Shaping a nanobody against a DUF1508 protein

The starting design is a nanobody set against a helix and a neighbouring strand of a DUF1508 domain-containing protein from Rhizocola hellebori. All structures and binding effects here are computed, and would take experiments to confirm.

Target: MAGIGPTGWTLEGRWWNGAYGRIARRDMWLYTNGYVWRVEARQGDGDAAVWSKQFTSEQLARELAAQMMARSGDQWRDLTSLVQSPPTAGR

Starting nanobody: DVQLVESGGGSVQAGGSLRLSCAASGKTFDIVIMGWFRQAPGKEREGVAAGSRSGGATYYADSVKGRFTVSLDNAENTVYLQMNSLKPEDTALYYCAAAVFDGGSSPSWDAYDYWGQGTQVTVSS

Computed backbone of the complex, before any changes:
């Protein structure tokens, strides 16, 4: 079943590869709308994902993100607690 | 550049069992998750079960929990679906699907990048 995305996406995870700059910095984002779980990869400080994938399963989405981070060879930092404030602009 | 080939479909009476297999070939190192979907005539395709190659995550649709088991054999690049206590409503075309690491394939909004041709499962009452 294809997911129908309501407007209420919630950020559930954010990781940073510890690098700086427009080319080397990578972030991983995890969102949910209550129905599907979306993983996004981002580069630099850009406001658009360079790719994304989504699943109906939280565990599969988190596993994909974990495998992407593990295979990159970078030392990823979990920023989730730092960004889980009330809804922010720019989501 | 991953090819998926399903096998193991067939006809069985209600209460019976079948085991589906899906062999992956090509750039199989890139595969992270393999799963099973099904589609009955006149219905939308639905996810059935999936598992990660690491063994860290599995998924089952509520309608199949306790009856179906997904497993992966990484050495053979094969995913299995053991289907027990089959019901007529399990009748469908079953598809294998794979999600890959982003470094090799185009991104996908629906998570799974490669799909098999499907294998028919028919459960008679």
């Amino acid at each position: 079943m294809a997911g129908i995305g309501p407007t209420g996406w919630t950020l559930e995870g954010r990781w940073w590869n510890g690098a700086y700059g427009r080319i080397a910095r990578r972030d991983m984002w995890l969102y949910t709308n209550g129905y599907v779980w979306r993983v996004e990869a981002r580069q630099g400080d850009g406001d658009a994902a360079v790719w994304s994938k989504q699943f109906t399963s939280e565990q599969l989405a988190r596993e994909l993100a974990a495998q992407m981070m593990a295979r990159s060879g970078d030392q990823w930092r979990d920023l989730t607690s730092l960004v889980q404030s009330p809804p922010t602009a720019g989501r | 550049d991953v090819q998926l080939v399903e096998s193991g479909g067939g006809s069985v009476q209600a209460g019976g069992s079948l085991r589906l297999s899906c062999a992956a070939s090509g750039k199989t190192f890139d595969i992270v998750i393999m799963g099973w979907f099904r589609q009955a005539p006149g219905k939308e395709r639905e996810g059935v079960a999936a598992g990660s190659r690491s063994g860290g995550a599995t998924y089952y649709a509520d309608s199949v929990k306790g009856r179906f088991t997904v497993s992966l054999d990484n050495a053979e690049n094969t995913v299995y679906l053991q289907m027990n206590s089959l019901k007529p409503e399990d009748t469908a075309l079953y598809y294998c699907a794979a999600a890959v690491f982003d470094g090799g394939s185009s991104p996908s909004w629906d998570a799974y990048d490669y799909w098999g041709q499907g294998t028919q499962v028919t459960v008679s009452s």

Numbering is sequential along each chain, with no antibody scheme. In CDR1, Val32 and Ile33 rest on the target's Phe55, Leu60, Leu64 and Gln67. CDR2 gathers around target Leu60 and Glu63, while CDR3 spans from the strand at Trp51 and Lys53 to the helix at Met68 and Arg71. Each variant is compared with the working design, the best so far.

Does the nanobody bind more tightly with tryptophan in place of Val100 and asparagine in place of Ser108?

Result: No, much less tightly, by prediction. Both original CDR3 residues only graze the target's strand near Lys53, and the variant finds no reliable pose. Tryptophan may be too bulky, but either mutation could be responsible.

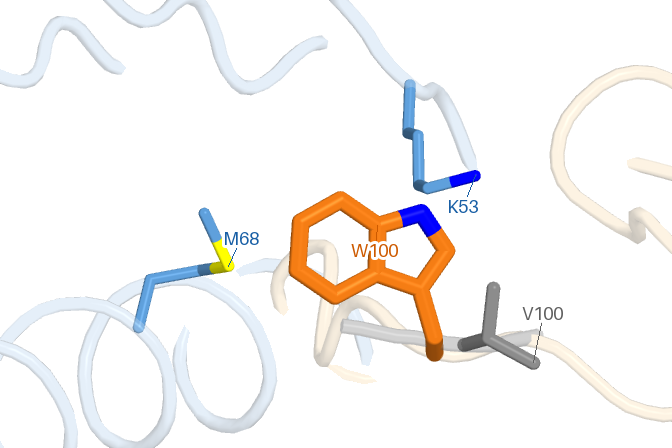
Tryptophan at 100 overlaid on the earlier pose near target Lys53 and Met68, with the old side chain gray, the new one orange and target residues blue. Throughout, dashed lines are the polar contacts of just the one model drawn; a bond that most other predictions lack is treated as absent in the text.

If only gains in binding count, does lysine in place of Ile31 qualify?

Result: It doesn't; predicted binding falls sharply. This CDR1 isoleucine just brushes target Arg71, and with lysine the model cannot place the nanobody convincingly. Repulsion between the positive charges is a plausible cause.

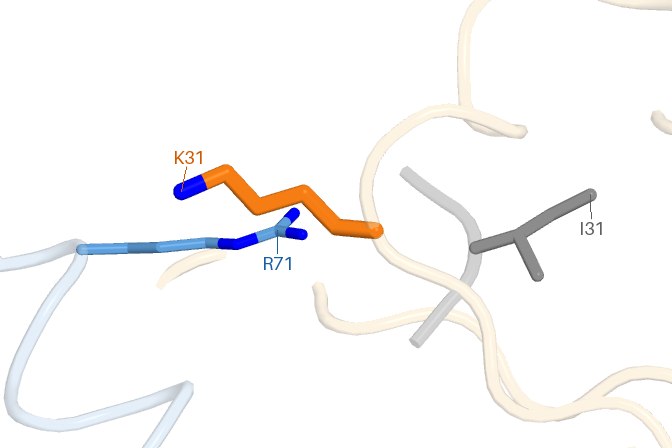
Lysine at 31 overlaid on the earlier pose near target Arg71.

What's the verdict on leucine in place of Phe101?

Result: Favourable, as predicted binding improves. Both side chains lie against Met68 and Arg71 on the target's helix, so the contact partners don't explain the gain, though leucine may fit more comfortably. Leu101 joins the working design.

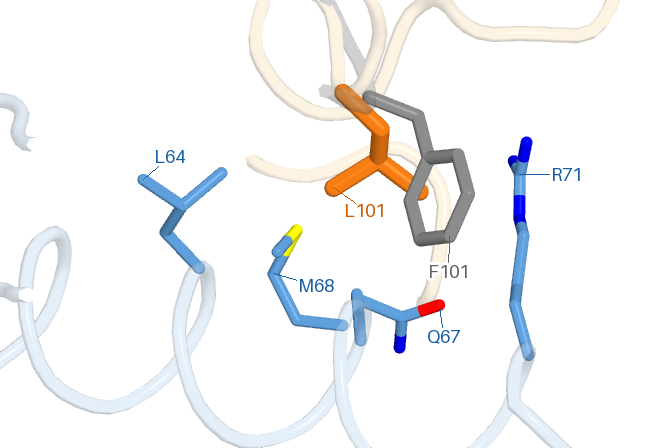
Leucine replacing Phe101 beside target Met68 and Arg71.

Would binding be better or worse with valine in place of Trp109?

Result: Far worse, the model suggests. The CDR3 tryptophan has only a glancing contact with target Gln54, which does little to explain why the variant has no dependable pose.

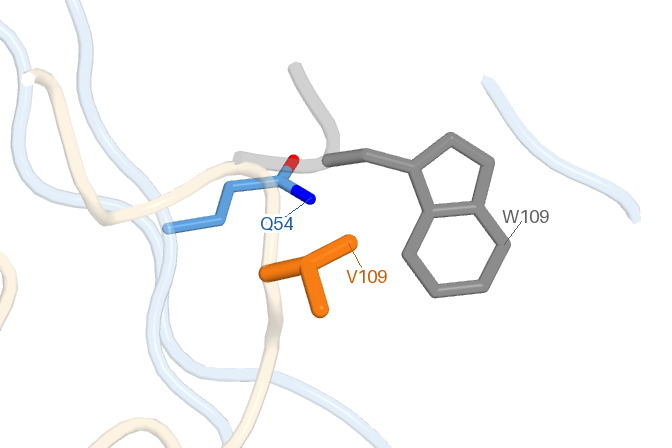
Valine at 109 overlaid on the earlier pose near target Gln54.

Do histidine in place of Ser54 and threonine in place of Tyr59 tighten binding?

Result: No, it is predicted to be much looser. In CDR2, Ser54 hydrogen-bonds to target Glu63, and Tyr59 covers target Ser57 and Leu60. No credible pose emerges, perhaps because both contacts are disturbed at once.

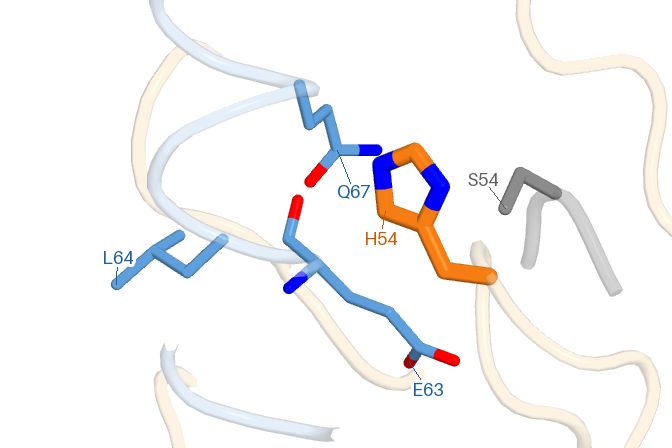
Histidine replacing Ser54 near target Glu63, Leu64 and Gln67.

Does methionine in place of Tyr59, with asparagine in place of Ser108, qualify as an improvement?

Result: It doesn't; computed binding is about flat. Methionine takes over the packing on target Ser57 and Leu60, suggesting that a ring is optional here. Asn108 skims target Gln54 as serine does, while the nanobody's Phe29 loses its backbone hydrogen bond to Arg71. The working design stands.

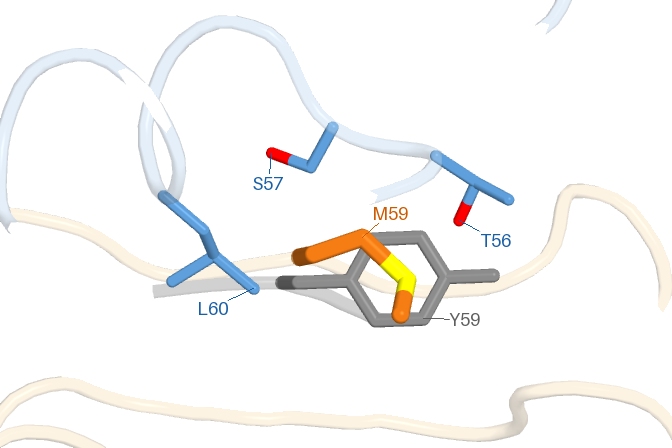
Methionine replacing Tyr59 beside target Ser57 and Leu60.

What's the verdict on glycine in place of Tyr59?

Result: Unfavourable, with weaker predicted binding. Lacking a side chain, glycine loses target Ser57 and scarcely reaches Leu60. This position seems to need enough bulk to cover that exposed leucine.

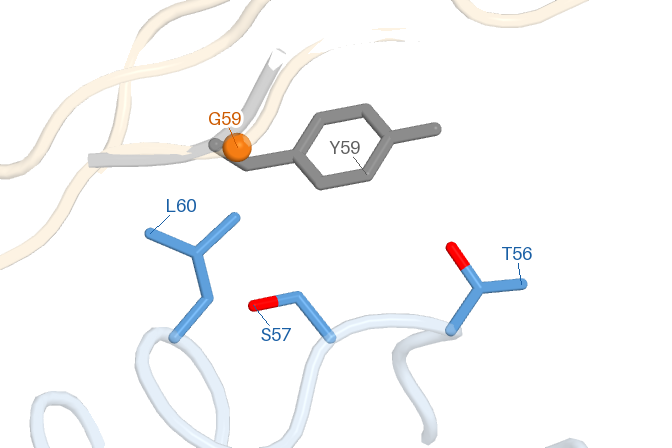
Glycine replacing Tyr59 beside target Ser57 and Leu60.

Is binding better or worse with arginine in place of Gly56 and valine in place of Trp109?

Result: Better, in the model. Gly56 in CDR2 hardly meets target Glu63, whereas arginine lies against it and forms a salt bridge. Val109 now nestles against target Val36, Phe55 and Thr56, a largely nonpolar patch. Since valine alone fares badly, arginine appears to make that fit possible, though it is never tested by itself. Both mutations are kept.

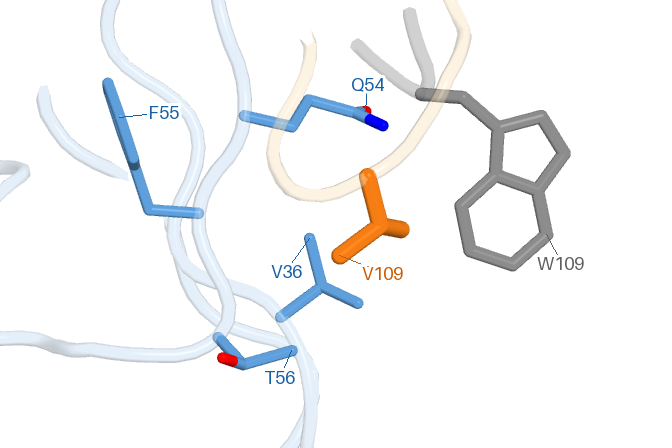
Valine replacing Trp109 near target Val36, Phe55 and Thr56.

Does the nanobody hold tighter with phenylalanine in place of Leu101 and lysine in place of Val109?

Result: No, a weaker hold is expected. Phenylalanine keeps target Met68 and Arg71 but drops the Gln67 contact that leucine has by now acquired. Lysine leaves valine's patch and merely brushes target Gln54, perhaps because its charge suits that surface poorly. The nanobody's Asp30 also loses a salt bridge to Arg71.

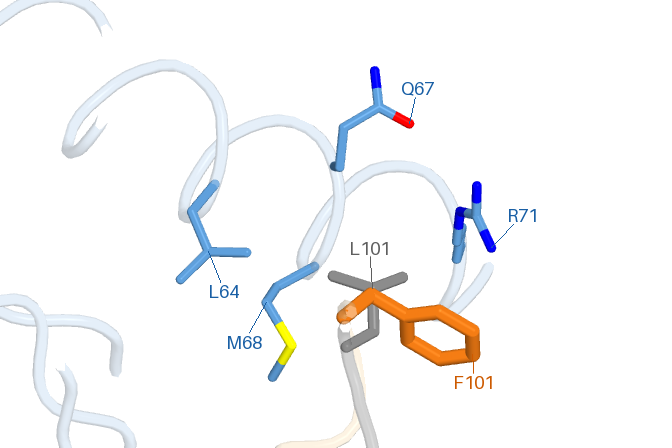
Phenylalanine replacing Leu101 beside target Gln67, Met68 and Arg71.

Do aspartate in place of Ala99 and tyrosine in place of Leu101 count as an advance?

Result: They do; predicted binding goes up. Ala99 only grazes target Phe55, but aspartate forms a salt bridge with Lys53, already a partner of the nanobody's Asp113. Tyr101 rests on target Gln67 and Arg71, giving up Met68. Elsewhere, Val32 gains contact with target Glu63 as Ala57 loses it, and the bridge from Asp30 to Arg71 disappears. This variant cannot divide the credit, and both mutations enter the working design.

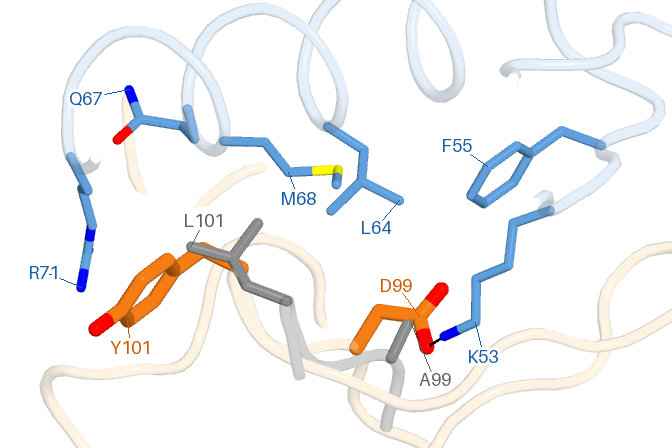
Aspartate at 99 and tyrosine at 101 near target Lys53, Gln67 and Arg71.

What's the verdict on tyrosine in place of Ser54 and histidine in place of Ala111?

Result: Strongly unfavourable for predicted binding, with no trustworthy pose. Ser54 supplies a hydrogen bond to target Glu63, and Ala111 sits at the fringe of target Lys53 and Gln54. Either new ring could crowd its surroundings.

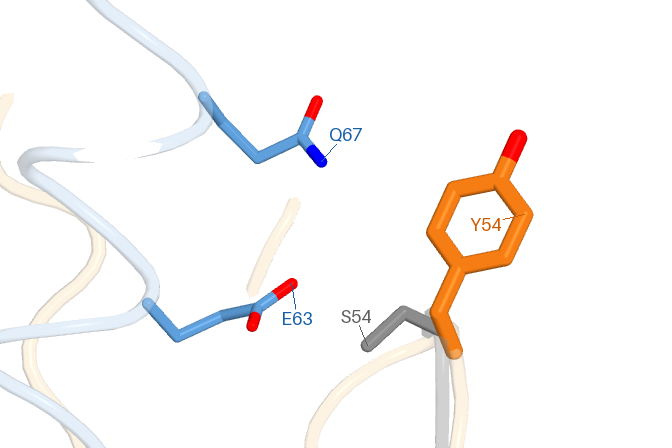
Tyrosine at 54 overlaid on the earlier pose near target Glu63 and Gln67.

Would binding be better or worse with histidine in place of Tyr101 and asparagine in place of Asp113?

Result: Much worse, apparently, as the model settles on no clear complex. Neutral asparagine cannot keep the salt bridge to target Lys53, and histidine offers Gln67 and Arg71 a smaller, more polar ring. Either could matter.

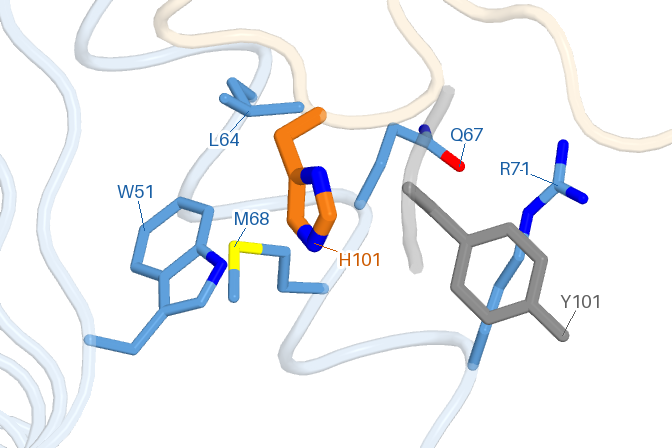
Histidine at 101 overlaid on the earlier pose near target Gln67 and Arg71.

Is binding tighter with tryptophan in place of Val100 and lysine in place of Ser105?

Result: No, it is computed to be far weaker, and the pose becomes uncertain. Val100 lightly touches target Leu64, while Ser105 tucks against target Trp51 and hydrogen-bonds to the backbone of target Ser52. Lysine may be too long for that niche, though tryptophan at 100 has already featured in one steep drop.

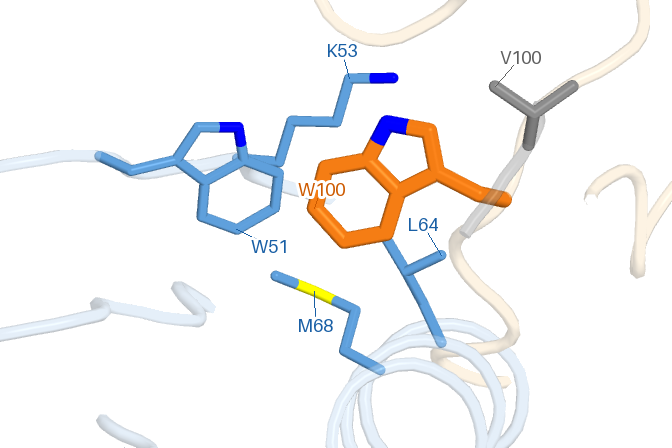
Tryptophan at 100 overlaid on the earlier pose near target Leu64 and Met68.

Does lysine in place of Asp30, with phenylalanine in place of Arg56, make the cut?

Result: It doesn't; expected binding drops steeply, with no convincing pose. Phenylalanine cannot form the salt bridge to target Glu63. Asp30 is now only marginally in contact with target Arg71, but lysine there would bring like charges together.

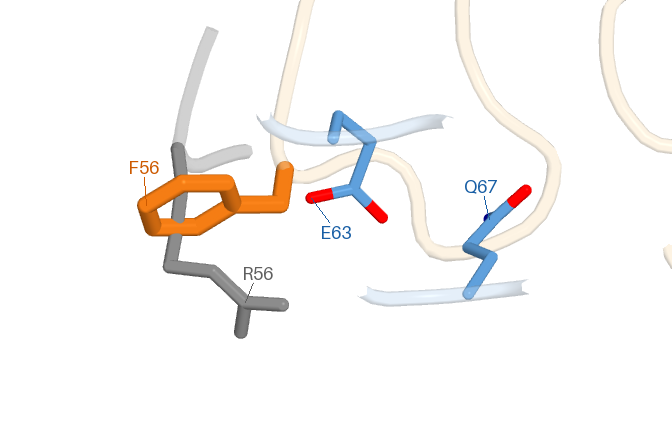
Phenylalanine replacing Arg56 near target Glu63 and Gln67.

What's the verdict on aspartate in place of Phe29?

Result: Neutral, with predicted binding essentially unchanged. This CDR1 position hydrogen-bonds to target Arg71 through its backbone either way, which probably explains why the side chain matters little. Phe29 stays.

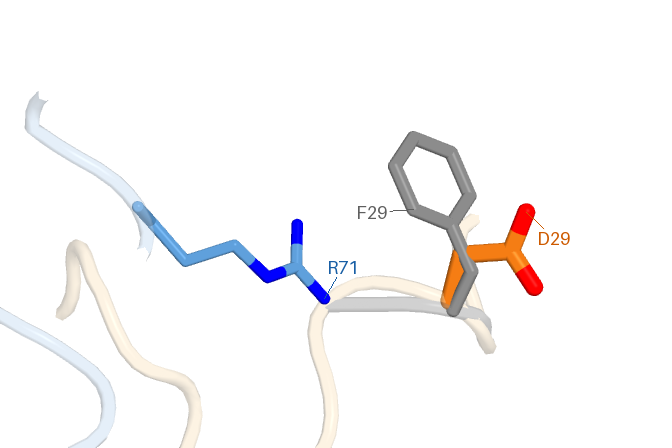
Aspartate replacing Phe29 near target Arg71.

Would the nanobody bind better or worse with alanine in place of Asp99?

Result: Worse, by prediction. The salt bridge to target Lys53 gives way to a faint contact with Phe55. Tyr101 shifts from target Gln67 to Met68, and Val109 loses target Gln54 and Phe55. New hydrogen bonds from Ser105 and Ala111 to the target's backbone evidently don't compensate. This lone reversal shows that Asp99 contributes in its own right, and it stays.

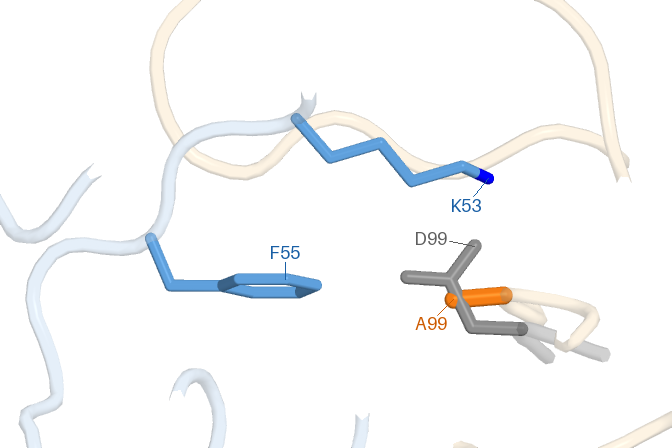
Alanine replacing Asp99 near target Lys53 and Phe55.

The best design overall carries Arg56, Asp99, Tyr101 and Val109. It has a confidently modelled interface and is predicted to bind far better than the start.

Final nanobody: DVQLVESGGGSVQAGGSLRLSCAASGKTFDIVIMGWFRQAPGKEREGVAAGSRSGRATYYADSVKGRFTVSLDNAENTVYLQMNSLKPEDTALYYCAADVYDGGSSPSVDAYDYWGQGTQVTVSS

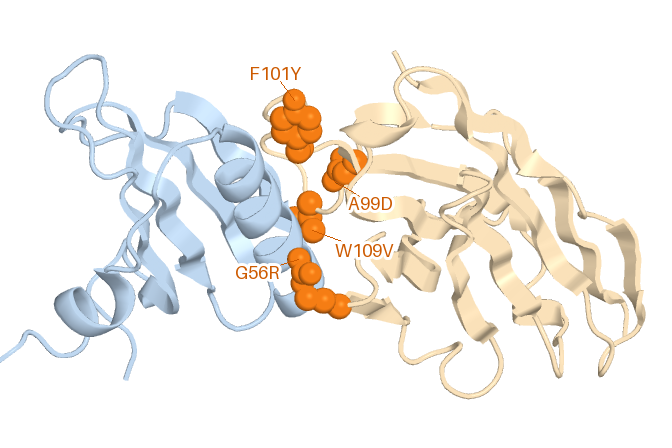
The final complex, with the target pale blue, the nanobody pale orange and side chains that differ from the start as orange spheres.

Against this target, the predictions favour complementary charges around a nonpolar centre. Target Lys53 takes acidic partners at nanobody positions 99 and 113, while Glu63 takes arginine at 56 and a small hydrogen-bonding serine at 54. Between them, Val32, Ile33 and a sizeable side chain at 59, tyrosine or methionine, cover the target's Phe55, Leu60 and Leu64. Valine suits 109 when Arg56 is present. At 101, leucine beats phenylalanine, and tyrosine serves alongside Asp99. The nanobody's CDR3 stretch from Gly103 to Asp110 lines the target's strand with hydrogen bonds, many through the backbone.

The predictions argue against lysine near target Arg71 and against stripping the side chain from position 59. With less certainty, because these mutations come in pairs, they also discourage rings at 54 and 111, tryptophan at 100, lysine at 105 or 109, and removing the charge at 56 or 113.